Engineer: The target is a DUF4279 domain-containing protein from Chitinophaga.

Target sequence: MQLQQLSRADLKKLLGKSNGEGVNVNRIMLSFMDFDYDPNLITQQLDLQPTGTGVAGQHLPGVEGAPEQVQDFTFWKYEWYVHANDFIGDLLDAFMRDVVLPRLDELQAISVNAETTLSITQYYHDGNNPNFHFTRQTLKVLQSINAAIDMDIYCLAE

Starting binder: MLKVRFRFGDYTLELEVDEDGEWELDIEHKDKFEEKLEGKDDEIEVKVDDFELKLSIDVEDGDYEYGFSFEPKKPGHLHFRIEVEDEDD

Computed backbone of the complex, before any changes:
């Protein structure tokens, strides 16, 4: 599922009041998708509480009064949201240092049987243009956990 | 040796950097053109005018860093995908 298929209203709902006063909203998310076991096993192996999980076949919340919706795939995700105009490369470096590197062996093991993605999202306002920075070391670590990088940049200036 | 592939819109860029700092960058736009650049221990700047994207790649002694800057003319969404492969596969 790609973020580009969400409506503009859905994106603003996800961000809430992120259109405040010229401050960018940044998200860095590590996710595993399309595996066939309970996501809680990933939580236990990483000793890291996810910010979201889903199990294929699970009925989604809020089914009352709407067509039945069922989760299409099993996933586990952990994400940071930061409202800042600071350099997002520093946020990425912190994510690599505090989330990925301490769990590298476990992440490598999990990535054998799951689709692994590092997602970087920025919602920016006019005058706060995005600048992104990836070092060779960061790319090498992400390759070692079979992670692709998805970047989604949204300009909200109106 | 890592092979880094950037994909956005109709563009695909592939960068390979060896241990001696020699690099090769292949730029392809769907059905319009393909360019191949190469060098050693250099700074690569690619400006993609369709998206007003500036890609900077700084290669030094087999090490590299990528910088992106982006300035759209109007509200919108741009997606990049970056894939990293081990060339020895």
């Amino acid at each position: 599922m790609q973020l580009q298929q969400l409506s503009r209203a859905d994106l603003k709902k996800l961000l809430g009041k992120s259109n405040g006063e010229g401050v960018n909203v940044n998200r860095i998310m590590l996710s595993f998708m399309d595996f066939d076991y309970d996501p809680n096993l990933i939580t236990q192996q990483l000793d890291l509480q996810p910010t979201g999980t889903g199990v294929a076949g699970q009925h989604l919340p809020g089914v009352e009064g709407a067509p039945e919706q069922v989760q299409d795939f099993t996933f586990w995700k952990y994400e940071w949201y930061v409202h800042a105009n600071d350099f997002i490369g520093d946020l990425l470096d912190a994510f690599m240092r505090d989330v990925v590197l301490p769990r590298l062996d476990e992440l490598q093991a999990i990535s054998v049987n799951a689709e692994t993605t590092l997602s970087i999202t920025q919602y920016y306002h006019d005058g706060n243009n995005p600048n992104f920075h990836f070092t060779r070391q960061t790319l090498k670590v992400l390759q070692s956990i079979n992670a692709a990088i998805d970047m989604d940049i949204y300009c909200l200036a109106e | 040796m890592l092979k880094v592939r950037f994909r956005f819109g109709d563009y695909t860029l592939e960068l390979e950097v060896d241990e001696d700092g020699e690099w090769e960058l292949d730029i392809e736009h769907k059905d319009k053109f393909e360019e191949k650049l190469e060098g050693k221990d250099d700074e690569i700047e690619v400006k993609v005018d369709d998206f007003e994207l500036k890609l900077s790649i700084d290669v030094e002694d087999g090490d590299y860093e990528y910088g992106f800057s982006f300035e759209p003319k109007k509200p919108g969404h741009l997606h990049f995908r970056i894939e990293v492969e081990d060339e020895d596969d």

Analyst: All structures and binding effects here are model predictions, not measurements.

Engineer: What does F68R+S69N+R81I do to the starting binder?

Analyst: It gives a large predicted loss. In the parent, Phe68 rests against the target's Phe132 and Phe134, and Arg81 forms a salt bridge with target Asp150. The variant cannot be placed reliably. Losing both a hydrophobic contact and a charge pair may be why.

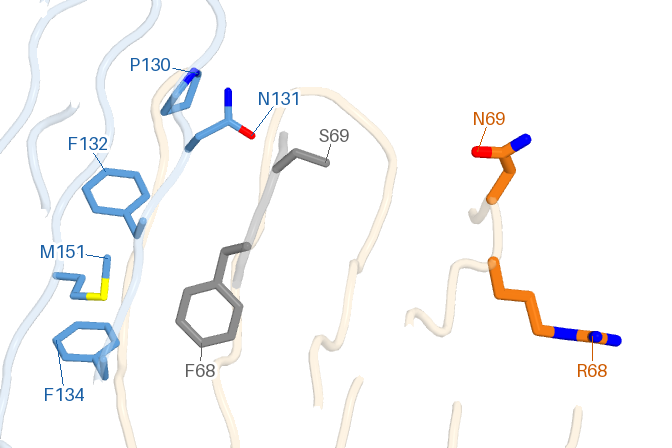
F68R and S69N overlaid on the parent's pose near target Pro130, Asn131, Phe132 and Phe134, with old side chains gray, new ones orange and target residues blue. These views use one predicted model apiece and draw its polar contacts as dashes; a bond that most other predictions lack is treated as absent in the text.

Engineer: And G62Y+F68E?

Analyst: It ranks far worse. The binder sits differently, and neither new residue keeps a stable contact. Glutamate probably suits the target's Phe132 and Phe134 poorly, since burying a charge is costly, though Tyr62 could contribute.

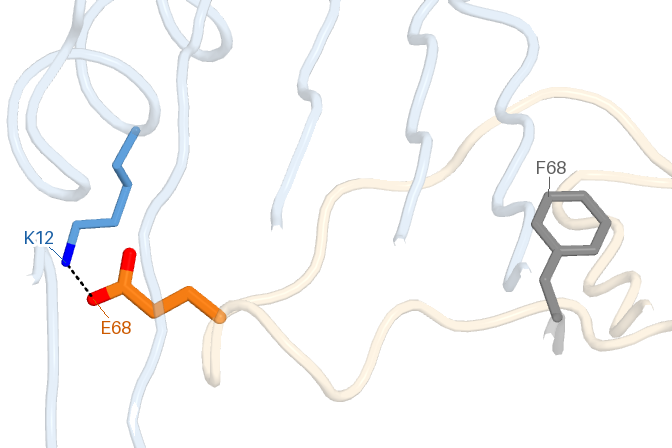
F68E and target Lys12, with the parent overlaid on the new pose.

Engineer: How about Y64E+F80Y?

Analyst: That scores far below the parent. Binder Glu64 gains a salt bridge to target Arg136 but gives up a ring. Binder Tyr80 still touches target Met151, bringing a hydroxyl into nonpolar surroundings. Either could be the cost.

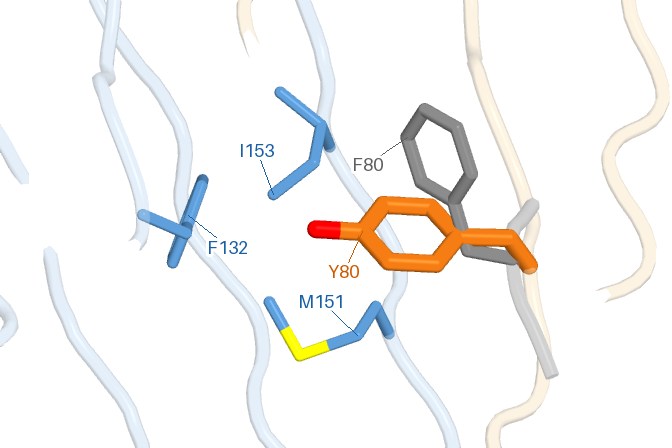
F80Y beside target Phe132, Met151 and Ile153.

Engineer: What comes of D63E+F70N+P75L?

Analyst: The predicted effect is negative. Binder Phe70 lay against target Pro130 and Ile153 and made a backbone hydrogen bond to that proline, whereas Asn70 only grazes target Asn129. The other two mutations also loosen contacts, so the cause may be shared.

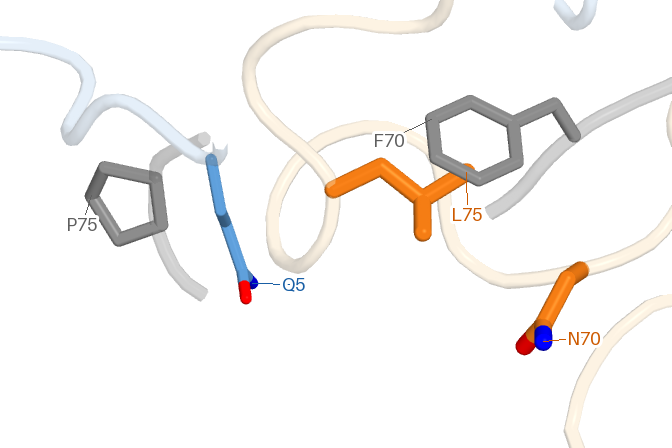
F70N and P75L with target Gln5, the parent overlaid on the new pose.

Engineer: And Y64F alone?

Analyst: It is a predicted gain and becomes the parent. Phe64 keeps the backbone bond and packing with target Arg136 and also reaches target Leu139. Removing the hydroxyl plausibly lets the ring settle against that leucine.

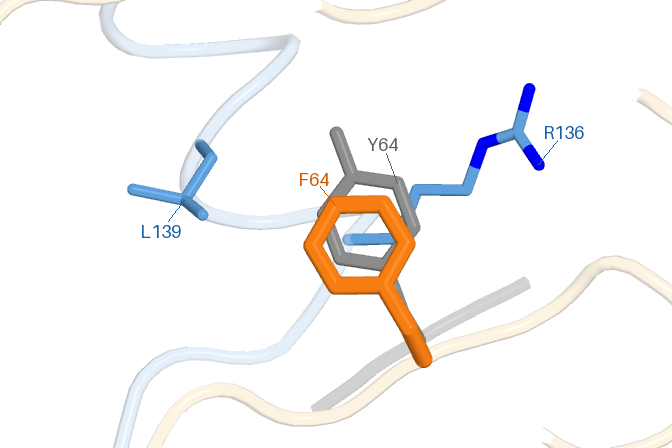
Y64F beside target Arg136 and Leu139.

Engineer: Where does F51V+F64E+I82M land?

Analyst: It ranks far worse than the new parent. Glu64 trades contact with target Leu139 for a salt bridge to target Arg136. Met82 adds contact with the target's Met151, and Val51 with its Met1. These additions apparently do not make up for what the old side chains supplied.

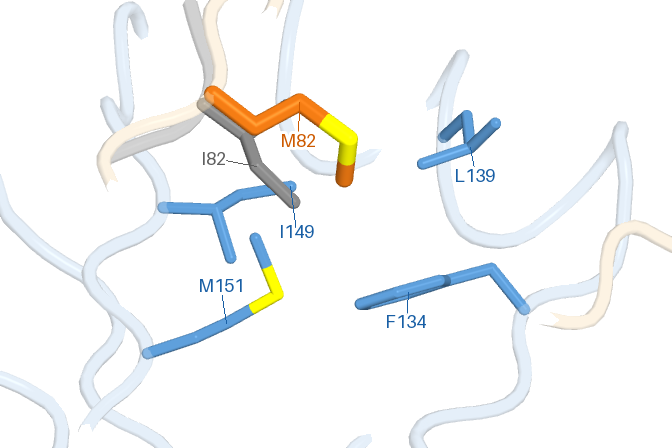
I82M among target Phe134, Leu139, Ile149 and Met151.

Engineer: What about L2I+F64L+V84I?

Analyst: It is expected to be a weaker binder. Leu64 still meets target Leu139 but loses its backbone bond and packing with target Arg136, while Ile84 keeps valine's partners. New salt bridges from binder Asp58 and Glu60 to that arginine do not seem to compensate.

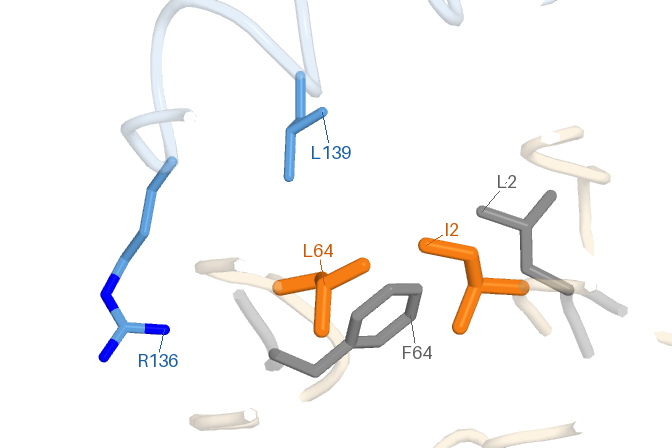
F64L and L2I near target Arg136 and Leu139, the parent overlaid on the new pose.

Engineer: How does E71D+E83V fare?

Analyst: The predicted loss is large. Asp71 still touches target Asn129, and Val83 brushes target Ala148 as before. Some packing shifts elsewhere, but the contacts do not explain a drop this size.

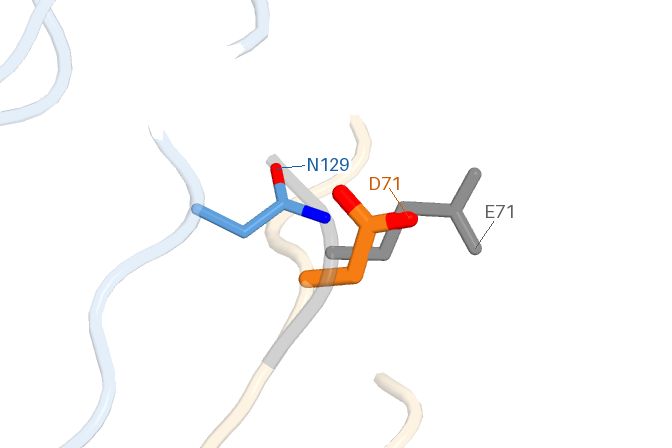
E71D beside target Asn129, the parent overlaid on the new pose.

Engineer: And the round with F70V+G76S?

Analyst: It scores above the parent, so both mutations carry forward. Val70 keeps the backbone bond to target Pro130 and packing against target Ile153, while Ser76 keeps the backbone bond to target Cys155. Binder Lys74 gains contacts with the target's Tyr124 and His125. Valine favors strands and serine is less flexible than glycine, so either might steady the backbone.

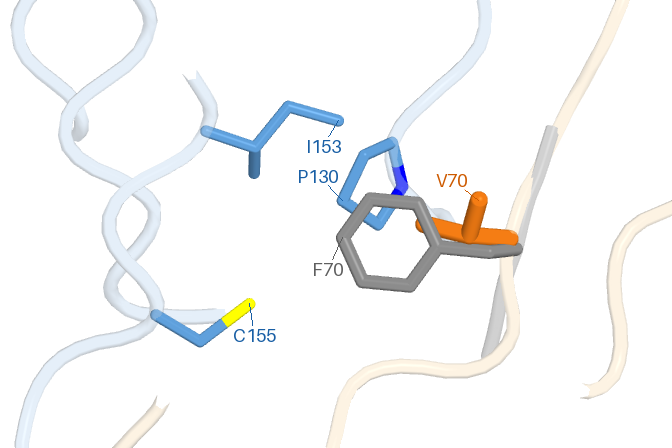
F70V beside target Pro130, Ile153 and Cys155.

Engineer: What does V70M+E71T+H77F do?

Analyst: It ranks worse. Met70 loses contact with target Ile153, and Phe77 cannot make histidine's hydrogen bond to target Asp152. Those losses may outweigh Thr71's new hydrogen bond to target Asn129.

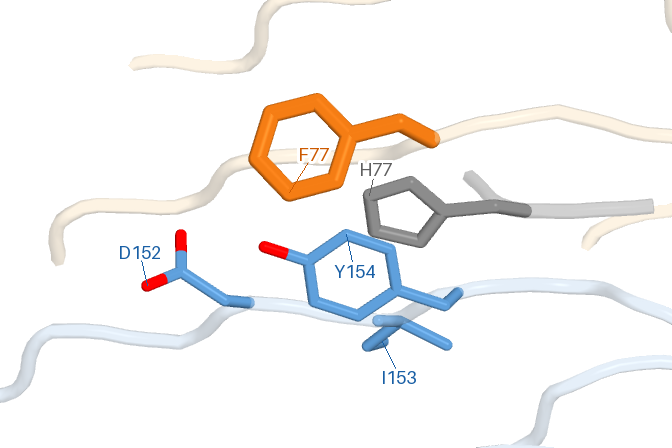
H77F near target Asp152, Ile153 and Tyr154, the parent overlaid on the new pose.

Engineer: And E65S+S69N+K74F?

Analyst: The predicted effect is negative. The binder gives up hydrogen bonds from Glu65 to target His133 and from Lys74 to the backbone of target His125. Phe74 finds nonpolar partners, including target Phe132 and Ile153, but apparently too little benefit from them.

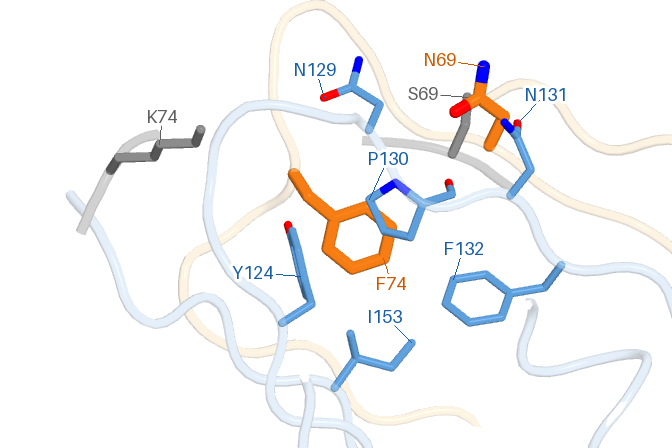
K74F and S69N near target Tyr124, Asn131, Phe132 and Ile153, the parent overlaid on the new pose.

Engineer: How does F64D+E83I compare?

Analyst: It scores far below the parent. Asp64 forms a salt bridge with target Arg136 but leaves target Leu139, and Ile83 has no lasting contact. An acid at binder position 64 again looks unfavorable, though it always comes with other mutations.

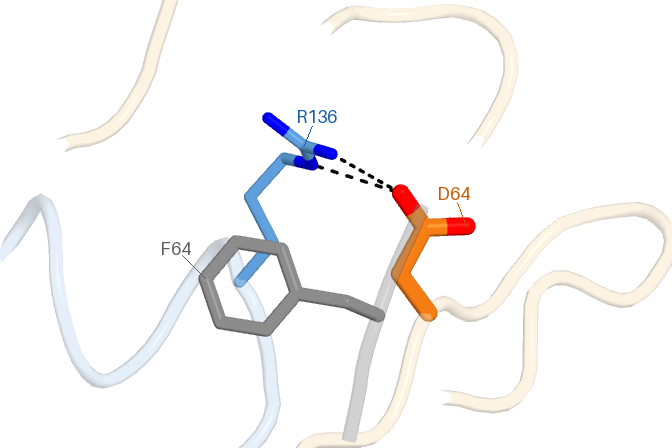
F64D beside target Arg136, the parent overlaid on the new pose.

Engineer: What about Y66F+R81E?

Analyst: That brings a large predicted loss. Glu81 puts a negative charge beside target Asp150, probably turning attraction into repulsion. Binder residue 66 also switches its backbone partner from the target's Phe134 to its Phe132, suggesting the strand has slipped.

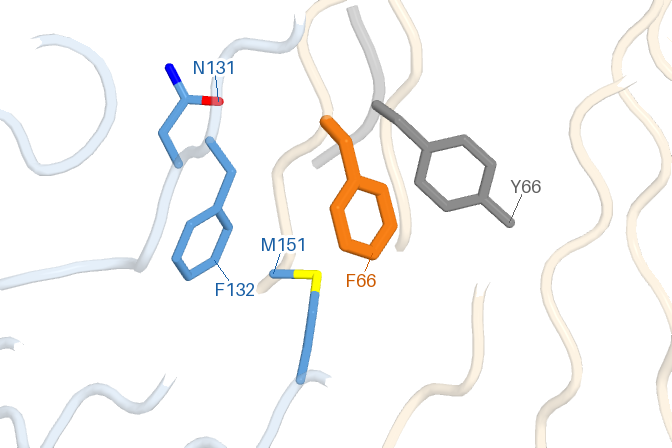
Y66F near target Asn131, Phe132 and Met151, the parent overlaid on the new pose.

Engineer: And F68S by itself?

Analyst: It is expected to be a much weaker binder. Ser68 retains the backbone bond and some contact with target Phe132, but loses target Met151, and the pose shifts. This round isolates position 68, implying that backbone pairing there needs support from a large nonpolar side chain.

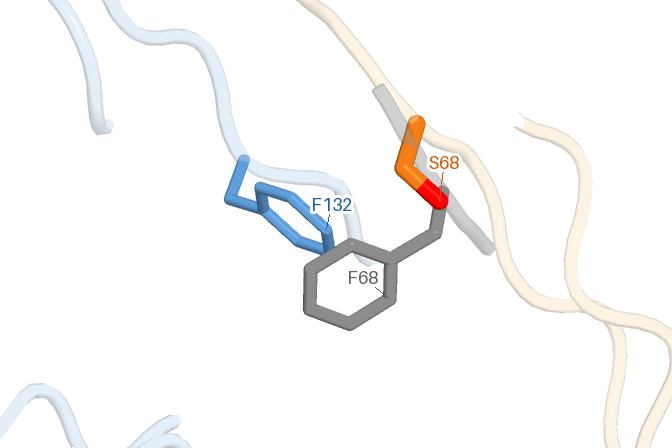
F68S beside target Phe132, the parent overlaid on the new pose.

Engineer: What happens with F64Y+V70F+F80V?

Analyst: It ranks better and becomes the parent. Positions 64 and 70 regain their starting residues, while Val80 keeps the backbone bond and packing with target Met151. Binder Asp58 gains a salt bridge, and Asp63 a backbone hydrogen bond, to target Arg136. A compact, strand-favoring valine may fit better at 80, but its effect is not isolated.

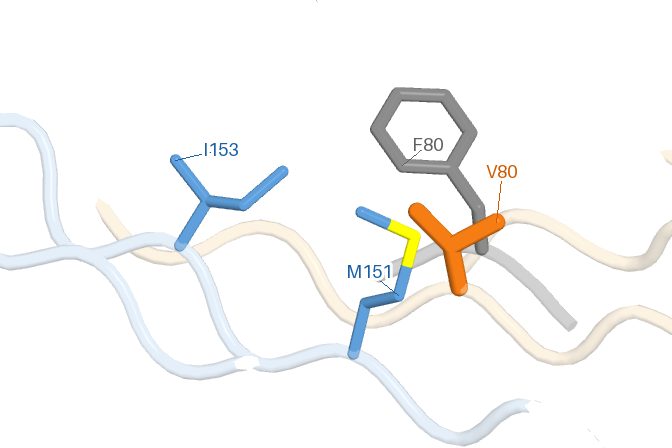
F80V beside target Met151 and Ile153.

Engineer: How about F68V+H77F+V80W?

Analyst: The predicted effect is strongly negative. Val68 no longer reaches target Met151, and Phe77 drops the hydrogen bond to target Asp152. Trp80 adds bulk without gaining a partner. All three could contribute.

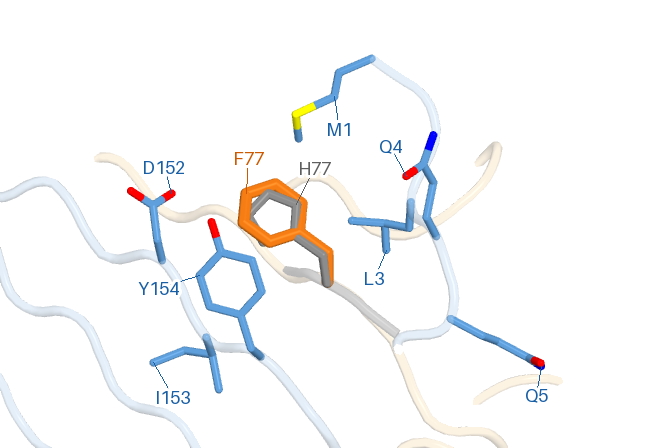
H77F near target Leu3, Asp152 and Tyr154.

Engineer: And E65Q+Y66R?

Analyst: It ranks far worse. Gln65 loses glutamate's links to target His133 and Arg136, and Arg66 lies against that arginine, where like charges may repel. The strand slides two residues, so binder Phe68 now pairs with target Phe134.

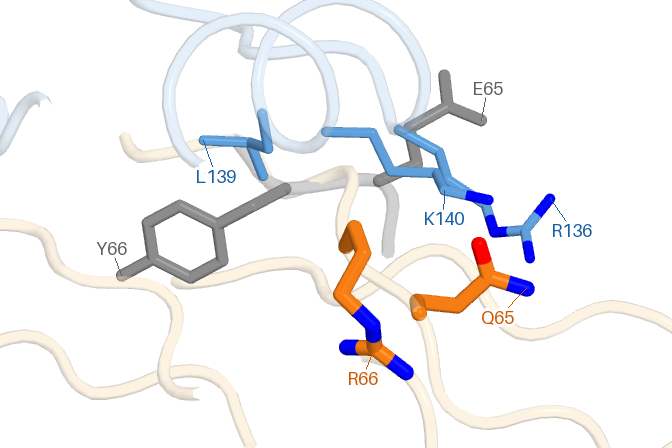
E65Q and Y66R near target Arg136, Leu139 and Lys140, the parent overlaid on the new pose.

Engineer: What does D63P+V80M give?

Analyst: A predicted loss. Pro63 keeps the backbone hydrogen bond to target Arg136 but forfeits the salt bridge to target Lys140. Met80 has the same contacts as valine, so the missing charge is a plausible cause, though added bulk may also matter.

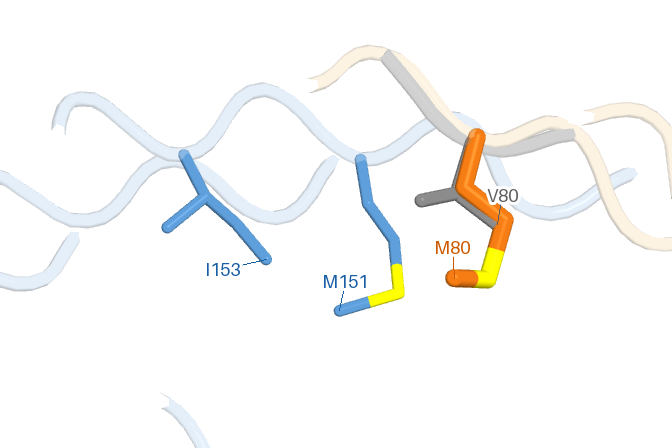
V80M beside target Met151 and Ile153.

Engineer: Which design ranks best overall?

Analyst: The one from the F64Y+V70F+F80V round. After its two reversions, it differs from the start only by G76S+F80V, yet scores far above it, with a confidently predicted interface.

Its sequence: MLKVRFRFGDYTLELEVDEDGEWELDIEHKDKFEEKLEGKDDEIEVKVDDFELKLSIDVEDGDYEYGFSFEPKKPSHLHVRIEVEDEDD

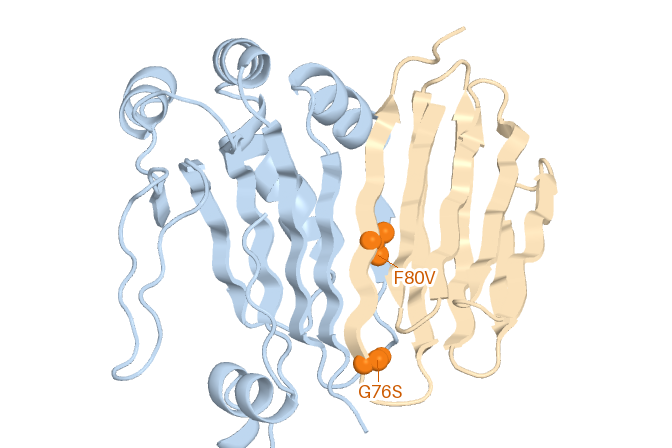
The whole complex, target pale blue and binder pale orange, with the G76S and F80V side chains as orange spheres.

Engineer: So what does this target want from a binder?

Analyst: The predictions favor two binder strands paired with the target's backbone. Binder residues 66, 68 and 70 bond to target Phe134, Phe132 and Pro130. Binder residues 76, 78, 80 and 82 bond to target Cys155, Ile153, Met151 and Ile149.

Among the binder's hydrophobic side chains, Phe68 has the clearest support. Ile82 and Val84 extend the nonpolar surface, and compact Val80 is favored together with Ser76. Position 64 does best with an aromatic ring, while 70 accepts phenylalanine or valine.

Around these, the predictions favor matched polar partners: Arg81 with target Asp150, His77 with target Asp152, Glu65 with target His133 and Arg136, and Asp63 with target Lys140. They disfavor small or charged residues at binder position 68, acids at 64 or 81, and changes that slide the strand pairing. Most of these preferences are inferred from combined mutations, so they are less certain than the case for Phe68.